# Substitutions in a minibinder against an Inhella N-acetyltransferase

Our target is an N-acetyltransferase from Inhella.

Here is the target sequence: MSLPTLALPHPGWTLRPWRSTDAEALARAANDDEVLRWMSDTWPEPYTLKDAQWWVDEGQLAMGDNWAICLHDVPQGGCGLSPLDGFQRCNLETGWWLAPAHWGQGVASHAARLMVARGLAQDGITRVFAPIHAGNTRSMGVARRAGMALEGVQRRSAFKRGQVIDRHLYAAVRDDLPNPAP

And here is the starting minibinder: SVDLDKMTNEELAKYVFKNSVKIVRHPQEVTSEELEDLIKLIKYAVRRILGDGYDFSELERYAREGNKDKARELVKSFDRKLFRAIVGGRPH

The two are predicted to dock like this:
């Protein structure tokens, strides 16, 4: 099944599936130091048109369910849900990013809220989580407004730009299972 | 004609993703021969990048049965494992 377009309450904003024609807009939005400094170290720096074309045509199909965060049908960011396998199959990983010109208006927070709600509505899913780089207080605020809580700090757990950093682990869970009998 | 042995793990995984696009987007347009070739590629890449111990028998069975929708779902599952290995960690 193809992914649906999802409405945002902000005029002109939608979440929709990526299209092959999005690569130029994606490259413009993502190739920004304020965006790239907070992404995992696997994101290319600089973020080129070739990288964007790969993402829209190939990479996002392999990763999971992915939406473009669009203003007037032009990508300005992205979000998504990625399943885990095996004994962790009750989990979805989420993430989001948005071009800095659009920060502070609640767009990323609402996109994240939609990802949490959609993820927790899926059969067999009990947890939607996001690891967030230490210092990224904007994204931590987004996570909290999306209904996620801090579960812990994964100290010195990742490289970013040649430095070892902490990651803050946020999650939203479904607590509708009864406690086991004493 | 493509020499898989000379590819890095990242290049090999991305090559799998490229060759998976047709069945992921348009499963009913994939021929039996194309699917057999893709399965060979997936088996090679998974064994090299993730190690031995993965079972391909269901994917091979759905391919033999012509059940392209079920084959697609298993291809997507293997692609996600490869994606996580090159991007998000090493599940050995």
């Amino acid at each position: 099944m193809s992914l649906p377009t999802l409405a945002l309450p902000h005029p002109g904003w939608t979440l929709r599936p990526w299209r092959s024609t999005d690569a130029e807009a994606l490259a413009r939005a993502a190739n920004d130091d304020e965006v790239l400094r907070w992404m995992s170290d696997t994101w290319p720096e600089p973020y080129t048109l070739k990288d964007a074309q790969w993402w829209v045509d190939e990479g996002q199909l392999a990763m999971g369910d992915n939406w473009a965060i669009c203003l007037h049908d032009v990508p300005q960011g992205g979000c998504g849900l990625s399943p885990l396998d095996g004994f962790q199959r009750c989990n979805l990983e989420t993430g989001w990013w948005l071009a800095p010109a659009h920060w502070g208006q609640g767009v990323a927070s609402h996109a994240a809220r939609l990802m949490v709600a959609r993820g927790l509505a899926q059969d067999g899913i009990t947890r939607v989580f996001a690891p967030i780089h230490a210092g990224n207080t904007r994204s931590m605020g987004v996570a909290r407004r999306a209904g996620m809580a801090l579960e812990g700090v994964q100290r010195r757990s990742a490289f970013k730009r040649g430095q070892v950093i902490d990651r803050h682990l946020y999650a939203a869970v479904r607590d509708d299972l009864p406690n086991p009998a004493p | 004609s493509v020499d898989l042995d000379k590819m890095t793990n990242e290049e090999l995984a991305k090559y799998v993703f490229k060759n998976s696009v047709k069945i992921v987007r348009h499963p009913q347009e994939v021929t039996s021969e194309e699917l057999e070739d893709l399965i060979k590629l997936i088996k090679y890449a998974v064994r090299r990048i993730l190690g031995d111990g993965y079972d391909f028998s269901e994917l091979e069975r759905y391919a033999r049965e012509g059940n392209k929708d079920k084959a697609r779902e298993l291809v997507k599952s293997f692609d996600r494992k490869l994606f996580r290995a090159i991007v998000g960690g090493r599940p050995h």

Nothing here is measured in a lab: every structure and every effect is a computed prediction.

## Step 1: K18N, F83W, R84I

The bottom line on the binder substitutions K18N, F83W and R84I is far poorer predicted binding. In the parent, our best design so far, K18 on helix 1 rests against target E58. On helix 4, F83 covers target G59, A62 and M63, while R84 touches target L84, hydrogen-bonds to the P83 backbone and forms a salt bridge with E93. The variant cannot be placed reliably, and we cannot apportion blame. We keep the starting design.

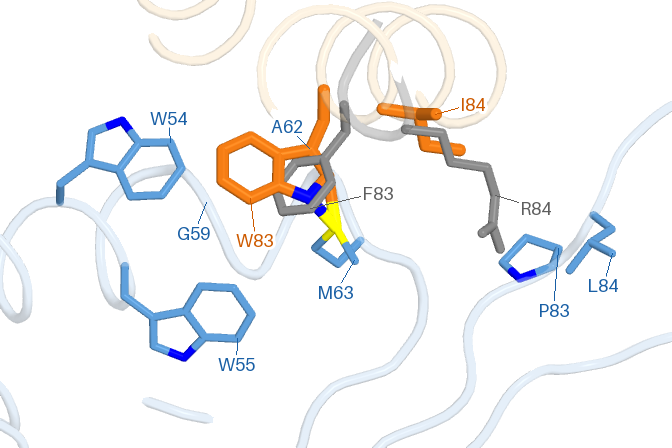
F83W and R84I near target A62, M63 and P83, with old side chains gray, new ones orange and target residues blue. Only one of the repeated predictions is pictured each time, with dashes for its possible hydrogen bonds; the description keeps to bonds found in a majority of the models.

## Step 2: K14V, F17W, R80L

Put simply, K14V, F17W and R80L are predicted to make this binder stick much less tightly. The parent's K14 and F17 lean on target W54 and A62, respectively, and its R80 lies against target M63 and P83 while pairing with D85. Leucine cannot make that salt bridge, which may contribute, but the variant's position is too uncertain to tell. We drop all three.

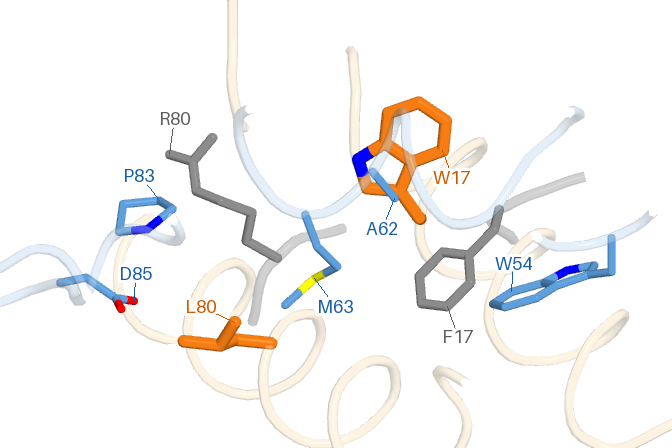
R80L and F17W, with target W54, A62 and D85.

## Step 3: F83L

We log F83L alone, and predicted affinity worsens sharply. Leucine is still hydrophobic, but it lacks the flat ring that the parent lays over target G59, A62 and M63. No dependable binding arrangement emerges, suggesting that this patch needs size or shape as well as hydrophobicity. F83 stays.

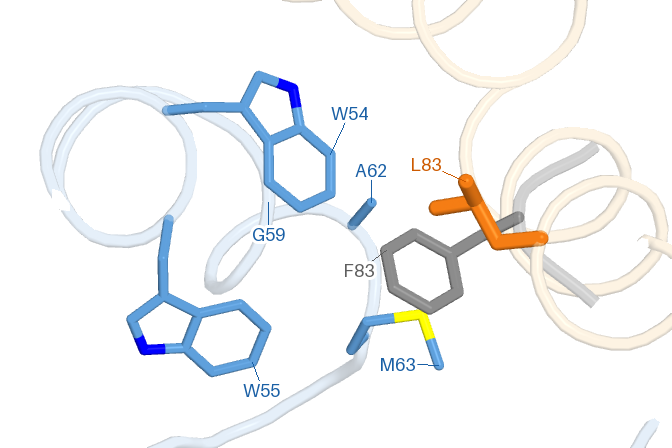
F83L beside target G59, A62 and M63.

## Step 4: K18Y

Introducing K18Y greatly decreases the binder's computed affinity. The parent's lysine touches target E58, and with tyrosine the binder has no convincing placement. A flexible, positive side chain may suit that acidic neighbor better than a bulky neutral ring, although we see no salt bridge there. We keep K18.

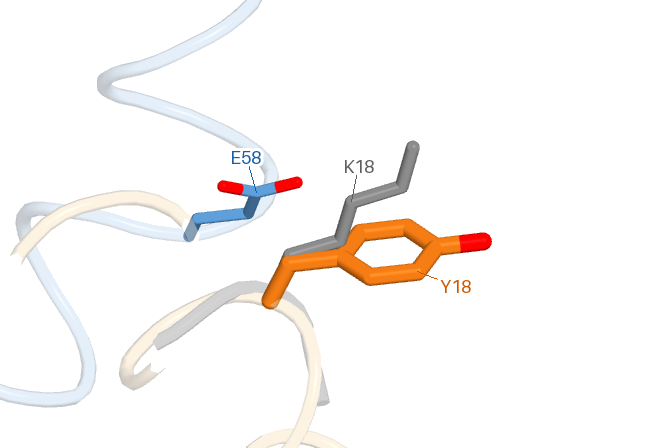
K18Y next to target E58.

## Step 5: R90Q

For R90Q, the bottom line is improved predicted binding. R90, in the binder's C-terminal loop, has no lasting contact with the target. Q90 settles against target M63, G80, L81, E93 and T94, hydrogen-bonds to N66 and S82, and uses its backbone to bond to E93. Glutamine's shorter, neutral side chain can both donate and accept hydrogen bonds, which probably suits this site better than arginine does. This design becomes the parent.

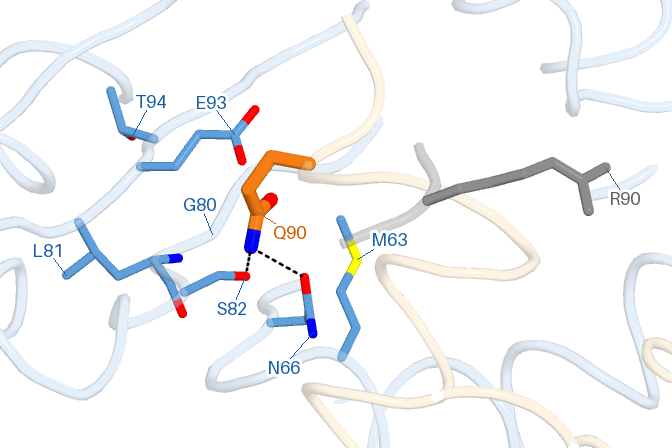
R90Q among target N66, S82 and E93, with the old binder laid onto the new pose.

## Step 6: F83L

Put simply, F83L in the new parent makes the modelled binder stick much less tightly. This time we can inspect the contacts: L83 still reaches target W54, A62 and M63, but gives up G59. Binder V87 and G88 gain contacts, while V21 leaves target E58, and binder V24 and R25 leave target L61. The ring may therefore help seat the binder so that helix 1 also meets the target. We retain F83.

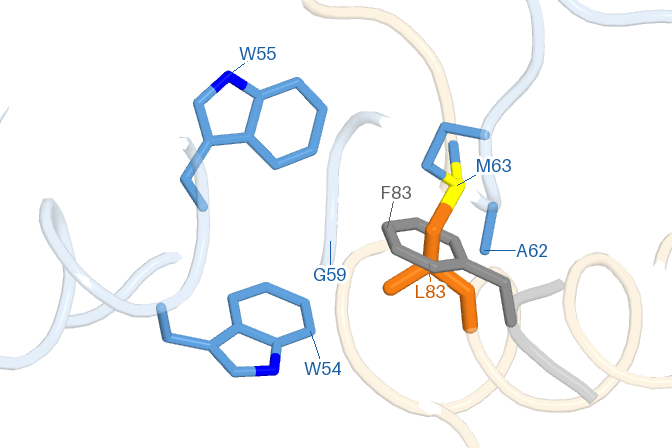
F83L with target W54, G59, A62 and M63.

## Step 7: F17L, R80I, G89K

We log F17L, R80I and G89K, and expected affinity worsens. Binder L17 keeps target A62 but trades W54 for E58 and L61. Binder I80 touches target A62 and P83, losing M63 and the D85 salt bridge. Binder position 89 only grazes the target either way. The missing charge pair is a plausible cost, but contacts shift elsewhere too, and no substitution is isolated. The parent stands.

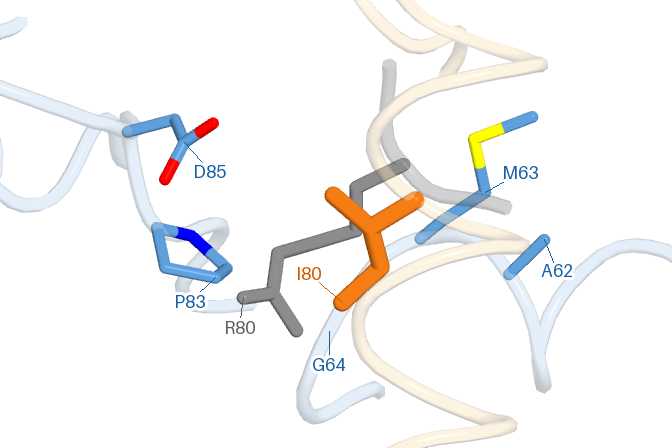
R80I near target A62, P83 and D85.

## Step 8: R80I, F83D, Q90N

Introducing R80I, F83D and Q90N decreases predicted affinity steeply. Without a trustworthy complex, we can only reason from the parent. Isoleucine cannot pair with target D85, aspartate brings a charge to the hydrophobic patch around target W54 and M63, and asparagine may be too short for glutamine's bonds to target N66 and S82. None is carried forward.

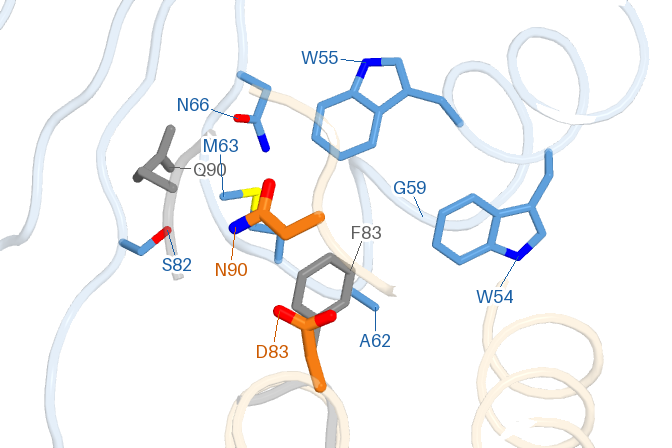
Q90N and F83D near target M63, N66 and S82, with the variant laid onto the parent's pose.

## Step 9: S77N, F83R, H92Y

The bottom line on S77N, F83R and H92Y is much poorer computed binding. In the parent, S77 hydrogen-bonds to target D85, and H92 bonds to the target's T94 backbone and touches A130. Replacing the binder's F83 ring with a charge looks costly on a hydrophobic surface, but the variant's contacts are unresolved and any of the three could matter. We stay with the parent.

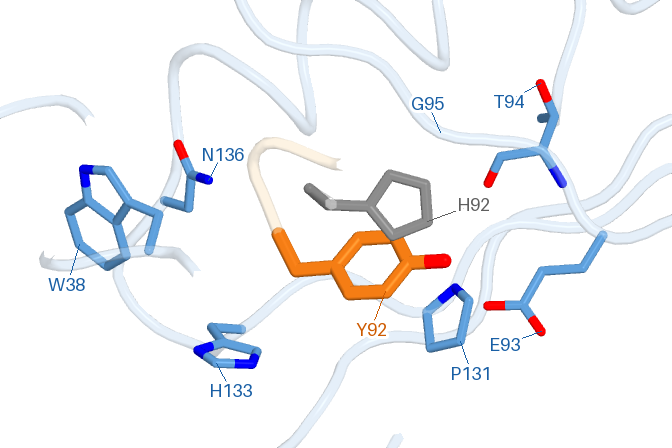
H92Y with target W38, T94 and P131.

## Step 10: K14H, K81E, R84Y

In short, K14H, K81E and R84Y are expected to loosen the binder's grip greatly. The parent's K14 touches target W54, and its K81 and R84 form salt bridges with target D85 and E93, respectively. Neither bridge is possible with the new residues, and the glutamate could repel D85. That remains an inference, since the variant finds no reliable position. We discard it.

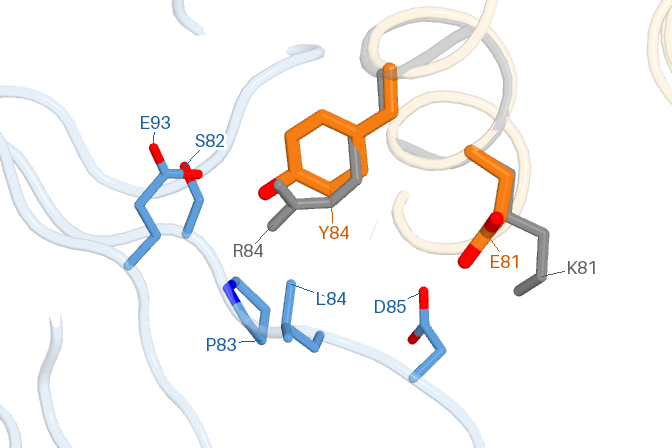
R84Y and K81E near target D85 and E93, with the variant laid onto the parent's pose.

## Step 11: R25A

We log R25A, and modelled affinity worsens greatly. Binder R25 lies along target L61 and hydrogen-bonds to the V56 backbone, whereas alanine holds no stable contact. The long side chain appears to anchor this end of helix 1 across a gap that a methyl group cannot span. R25 stays.

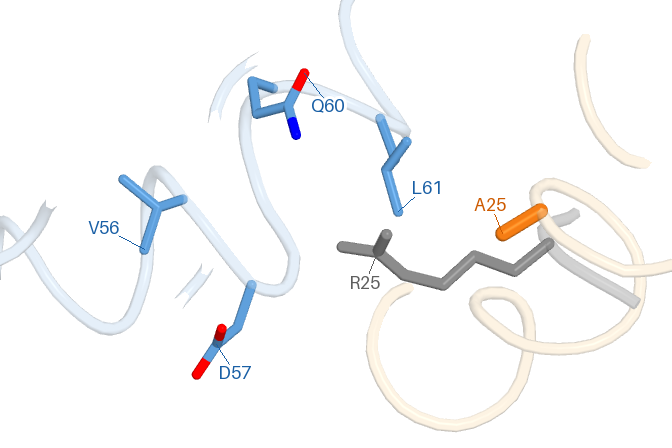
R25A beside target V56 and L61.

## Step 12: F17M

Introducing F17M sharply decreases expected affinity. Binder F17 touches target W54 and A62, and methionine keeps only A62. Despite gains at binder R84 and V87, packing is also lost between binder V21, D79 and F83 and target E58, A62 and G59, respectively. That wider loosening may matter more than W54 alone, which L17 also leaves in step 7 with a smaller penalty. The parent is unchanged.

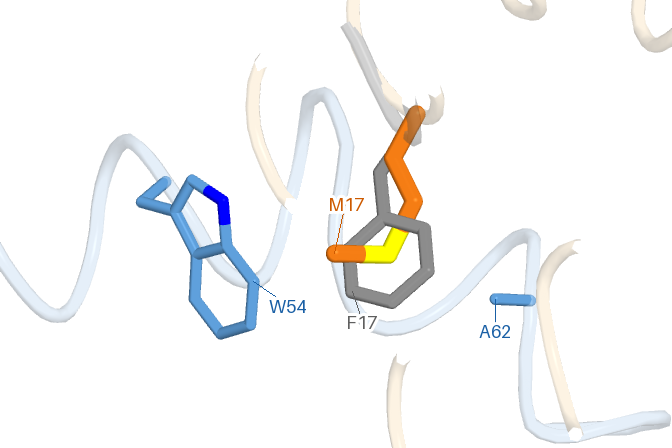
F17M with target W54 and A62.

## Step 13: R80V, G89H, Q90Y

With R80V, G89H and Q90Y, the bottom line is poorer predicted binding. Binder V80 keeps target M63 and P83 and adds a backbone bond to A62, but loses the D85 salt bridge. Binder H89 merely brushes target S40. Binder Y90 touches target M63 and E93 without any of glutamine's hydrogen bonds. The lost polar contacts probably outweigh the gains, and we keep the parent.

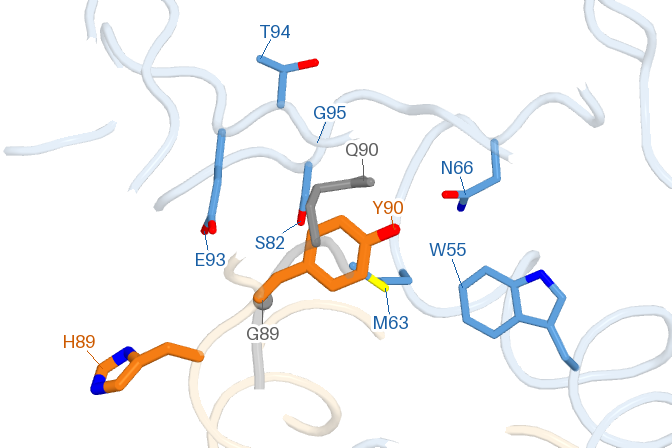
Q90Y and G89H near target M63, N66, S82 and E93.

## Step 14: F83L, Q90W, H92S

Put simply, F83L, Q90W and H92S leave the binder with a far weaker predicted hold. Its placement is too doubtful to read contacts from. Tryptophan may crowd the site by target E93, and serine may fall short of target T94 and A130. But F83L is already very damaging alone, so we learn little about its companions and adopt none of them.

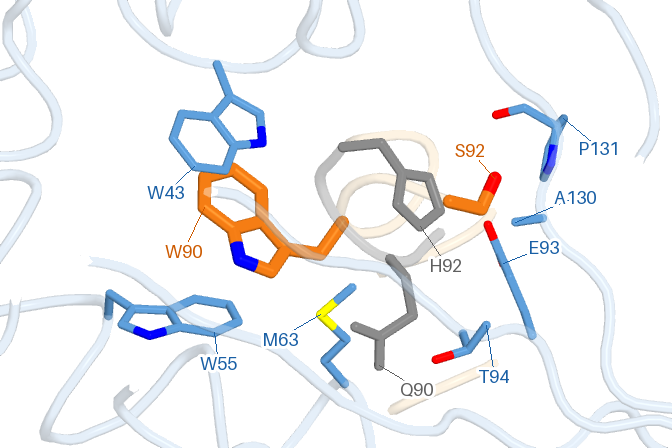
Q90W and H92S near target E93, T94 and A130, with the variant laid onto the parent's pose.

## Step 15: F17I, V87F, H92N

We log F17I, V87F and H92N, and computed affinity improves. Binder I17 keeps target A62 and exchanges W54 for E58. Binder F87 now lies against target W54, and its backbone bonds to target S40 as well as T42. Binder N92 leaves target T94 and A130 to touch I132 and hydrogen-bond to the P131 backbone, while its own backbone bonds to target N136 and S139.

Elsewhere, binder F83 gains target W55, and binder R80 trades target M63 for a bond to the P83 backbone. The new ring at 87 may make up for the one lost at 17, and the tail may be better anchored, but the credit belongs to the set. All three enter the parent.

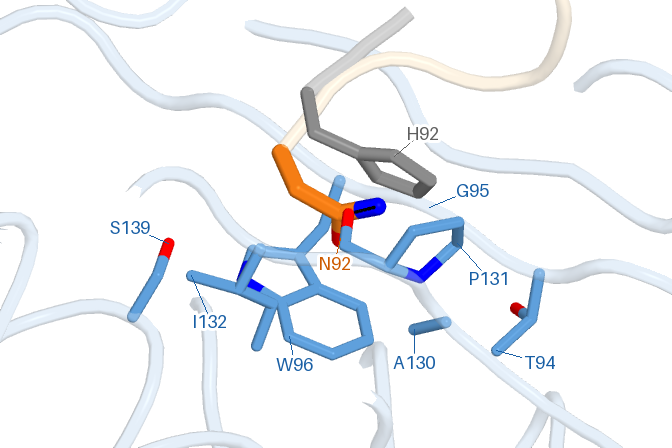
H92N among target P131, I132 and S139.

## Step 16: F83Y

Introducing F83Y leaves predicted affinity about unchanged. Tyrosine preserves the contacts with target W54, G59, A62 and M63, though not W55. The shared six-membered ring likely supplies what leucine lacks, while the hydroxyl brings no evident benefit. We keep F83.

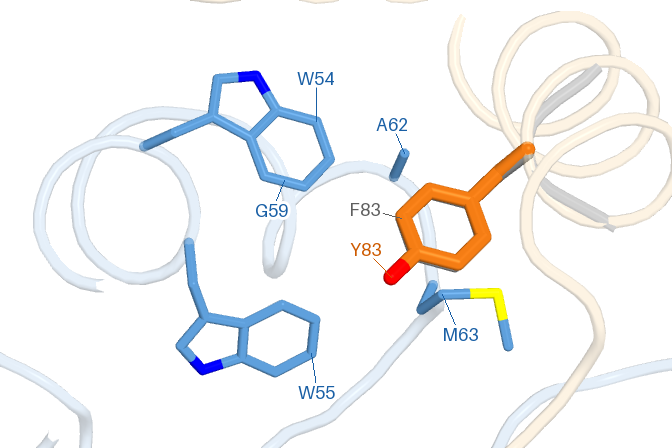
F83Y with target W54, W55, G59, A62 and M63.

## Step 17: K81M

The bottom line on K81M is that modelled binding is essentially unaffected. Binder K81 forms a salt bridge with target D85, which methionine scarcely reaches. That bridge seems dispensable, perhaps because binder S77 and R80 also engage D85. The parent keeps K81.

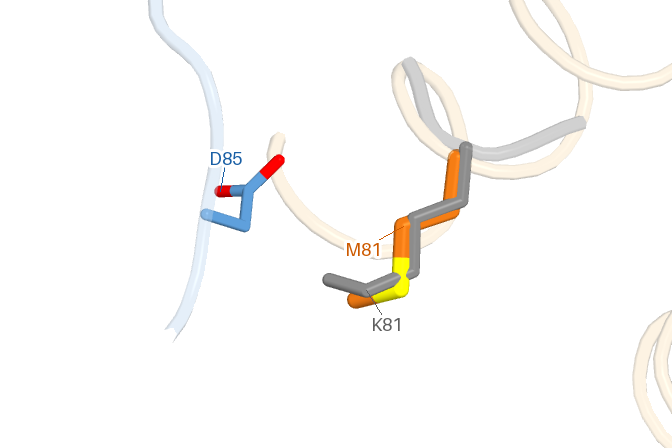
K81M beside target D85.

## The design with F17I, V87F, R90Q and H92N

The best design overall comes from step 15 and also carries R90Q from step 5. It is predicted to bind far better than the start, with a confidently modelled interface.

Here is its sequence: SVDLDKMTNEELAKYVIKNSVKIVRHPQEVTSEELEDLIKLIKYAVRRILGDGYDFSELERYAREGNKDKARELVKSFDRKLFRAIFGGQPN

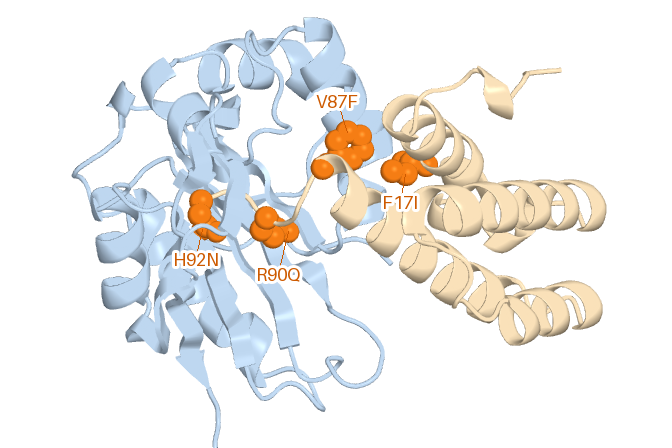
The whole final complex, with the target pale blue, the binder pale orange and side chains that differ from the start as orange spheres.

So what does this target want? On binder helix 4, the predictions favor phenylalanine or tyrosine at 83, over the target patch of W54, G59, A62 and M63. Leucine is strongly disfavored, while tryptophan and charged residues appear only in losing combinations. The predictions also favor keeping binder R80 and R84 opposite target D85 and E93, though neither is tested alone. Binder position 81 tolerates methionine.

On binder helix 1, they favor the long, positive K18 and R25 against target E58 and L61, so avoid tyrosine at 18 and alanine at 25. Methionine at 17 is disfavored, and isoleucine there is supported only alongside F87 and N92.

In the binder's tail, they favor neutral hydrogen-bonding side chains: Q90 by target N66 and S82 and, less certainly, N92 by target P131. Between them, binder P91 nestles against target M39, W43 and W97. Glutamine at 90 is the only substitution predicted to help on its own, and every combination that replaces it fares worse.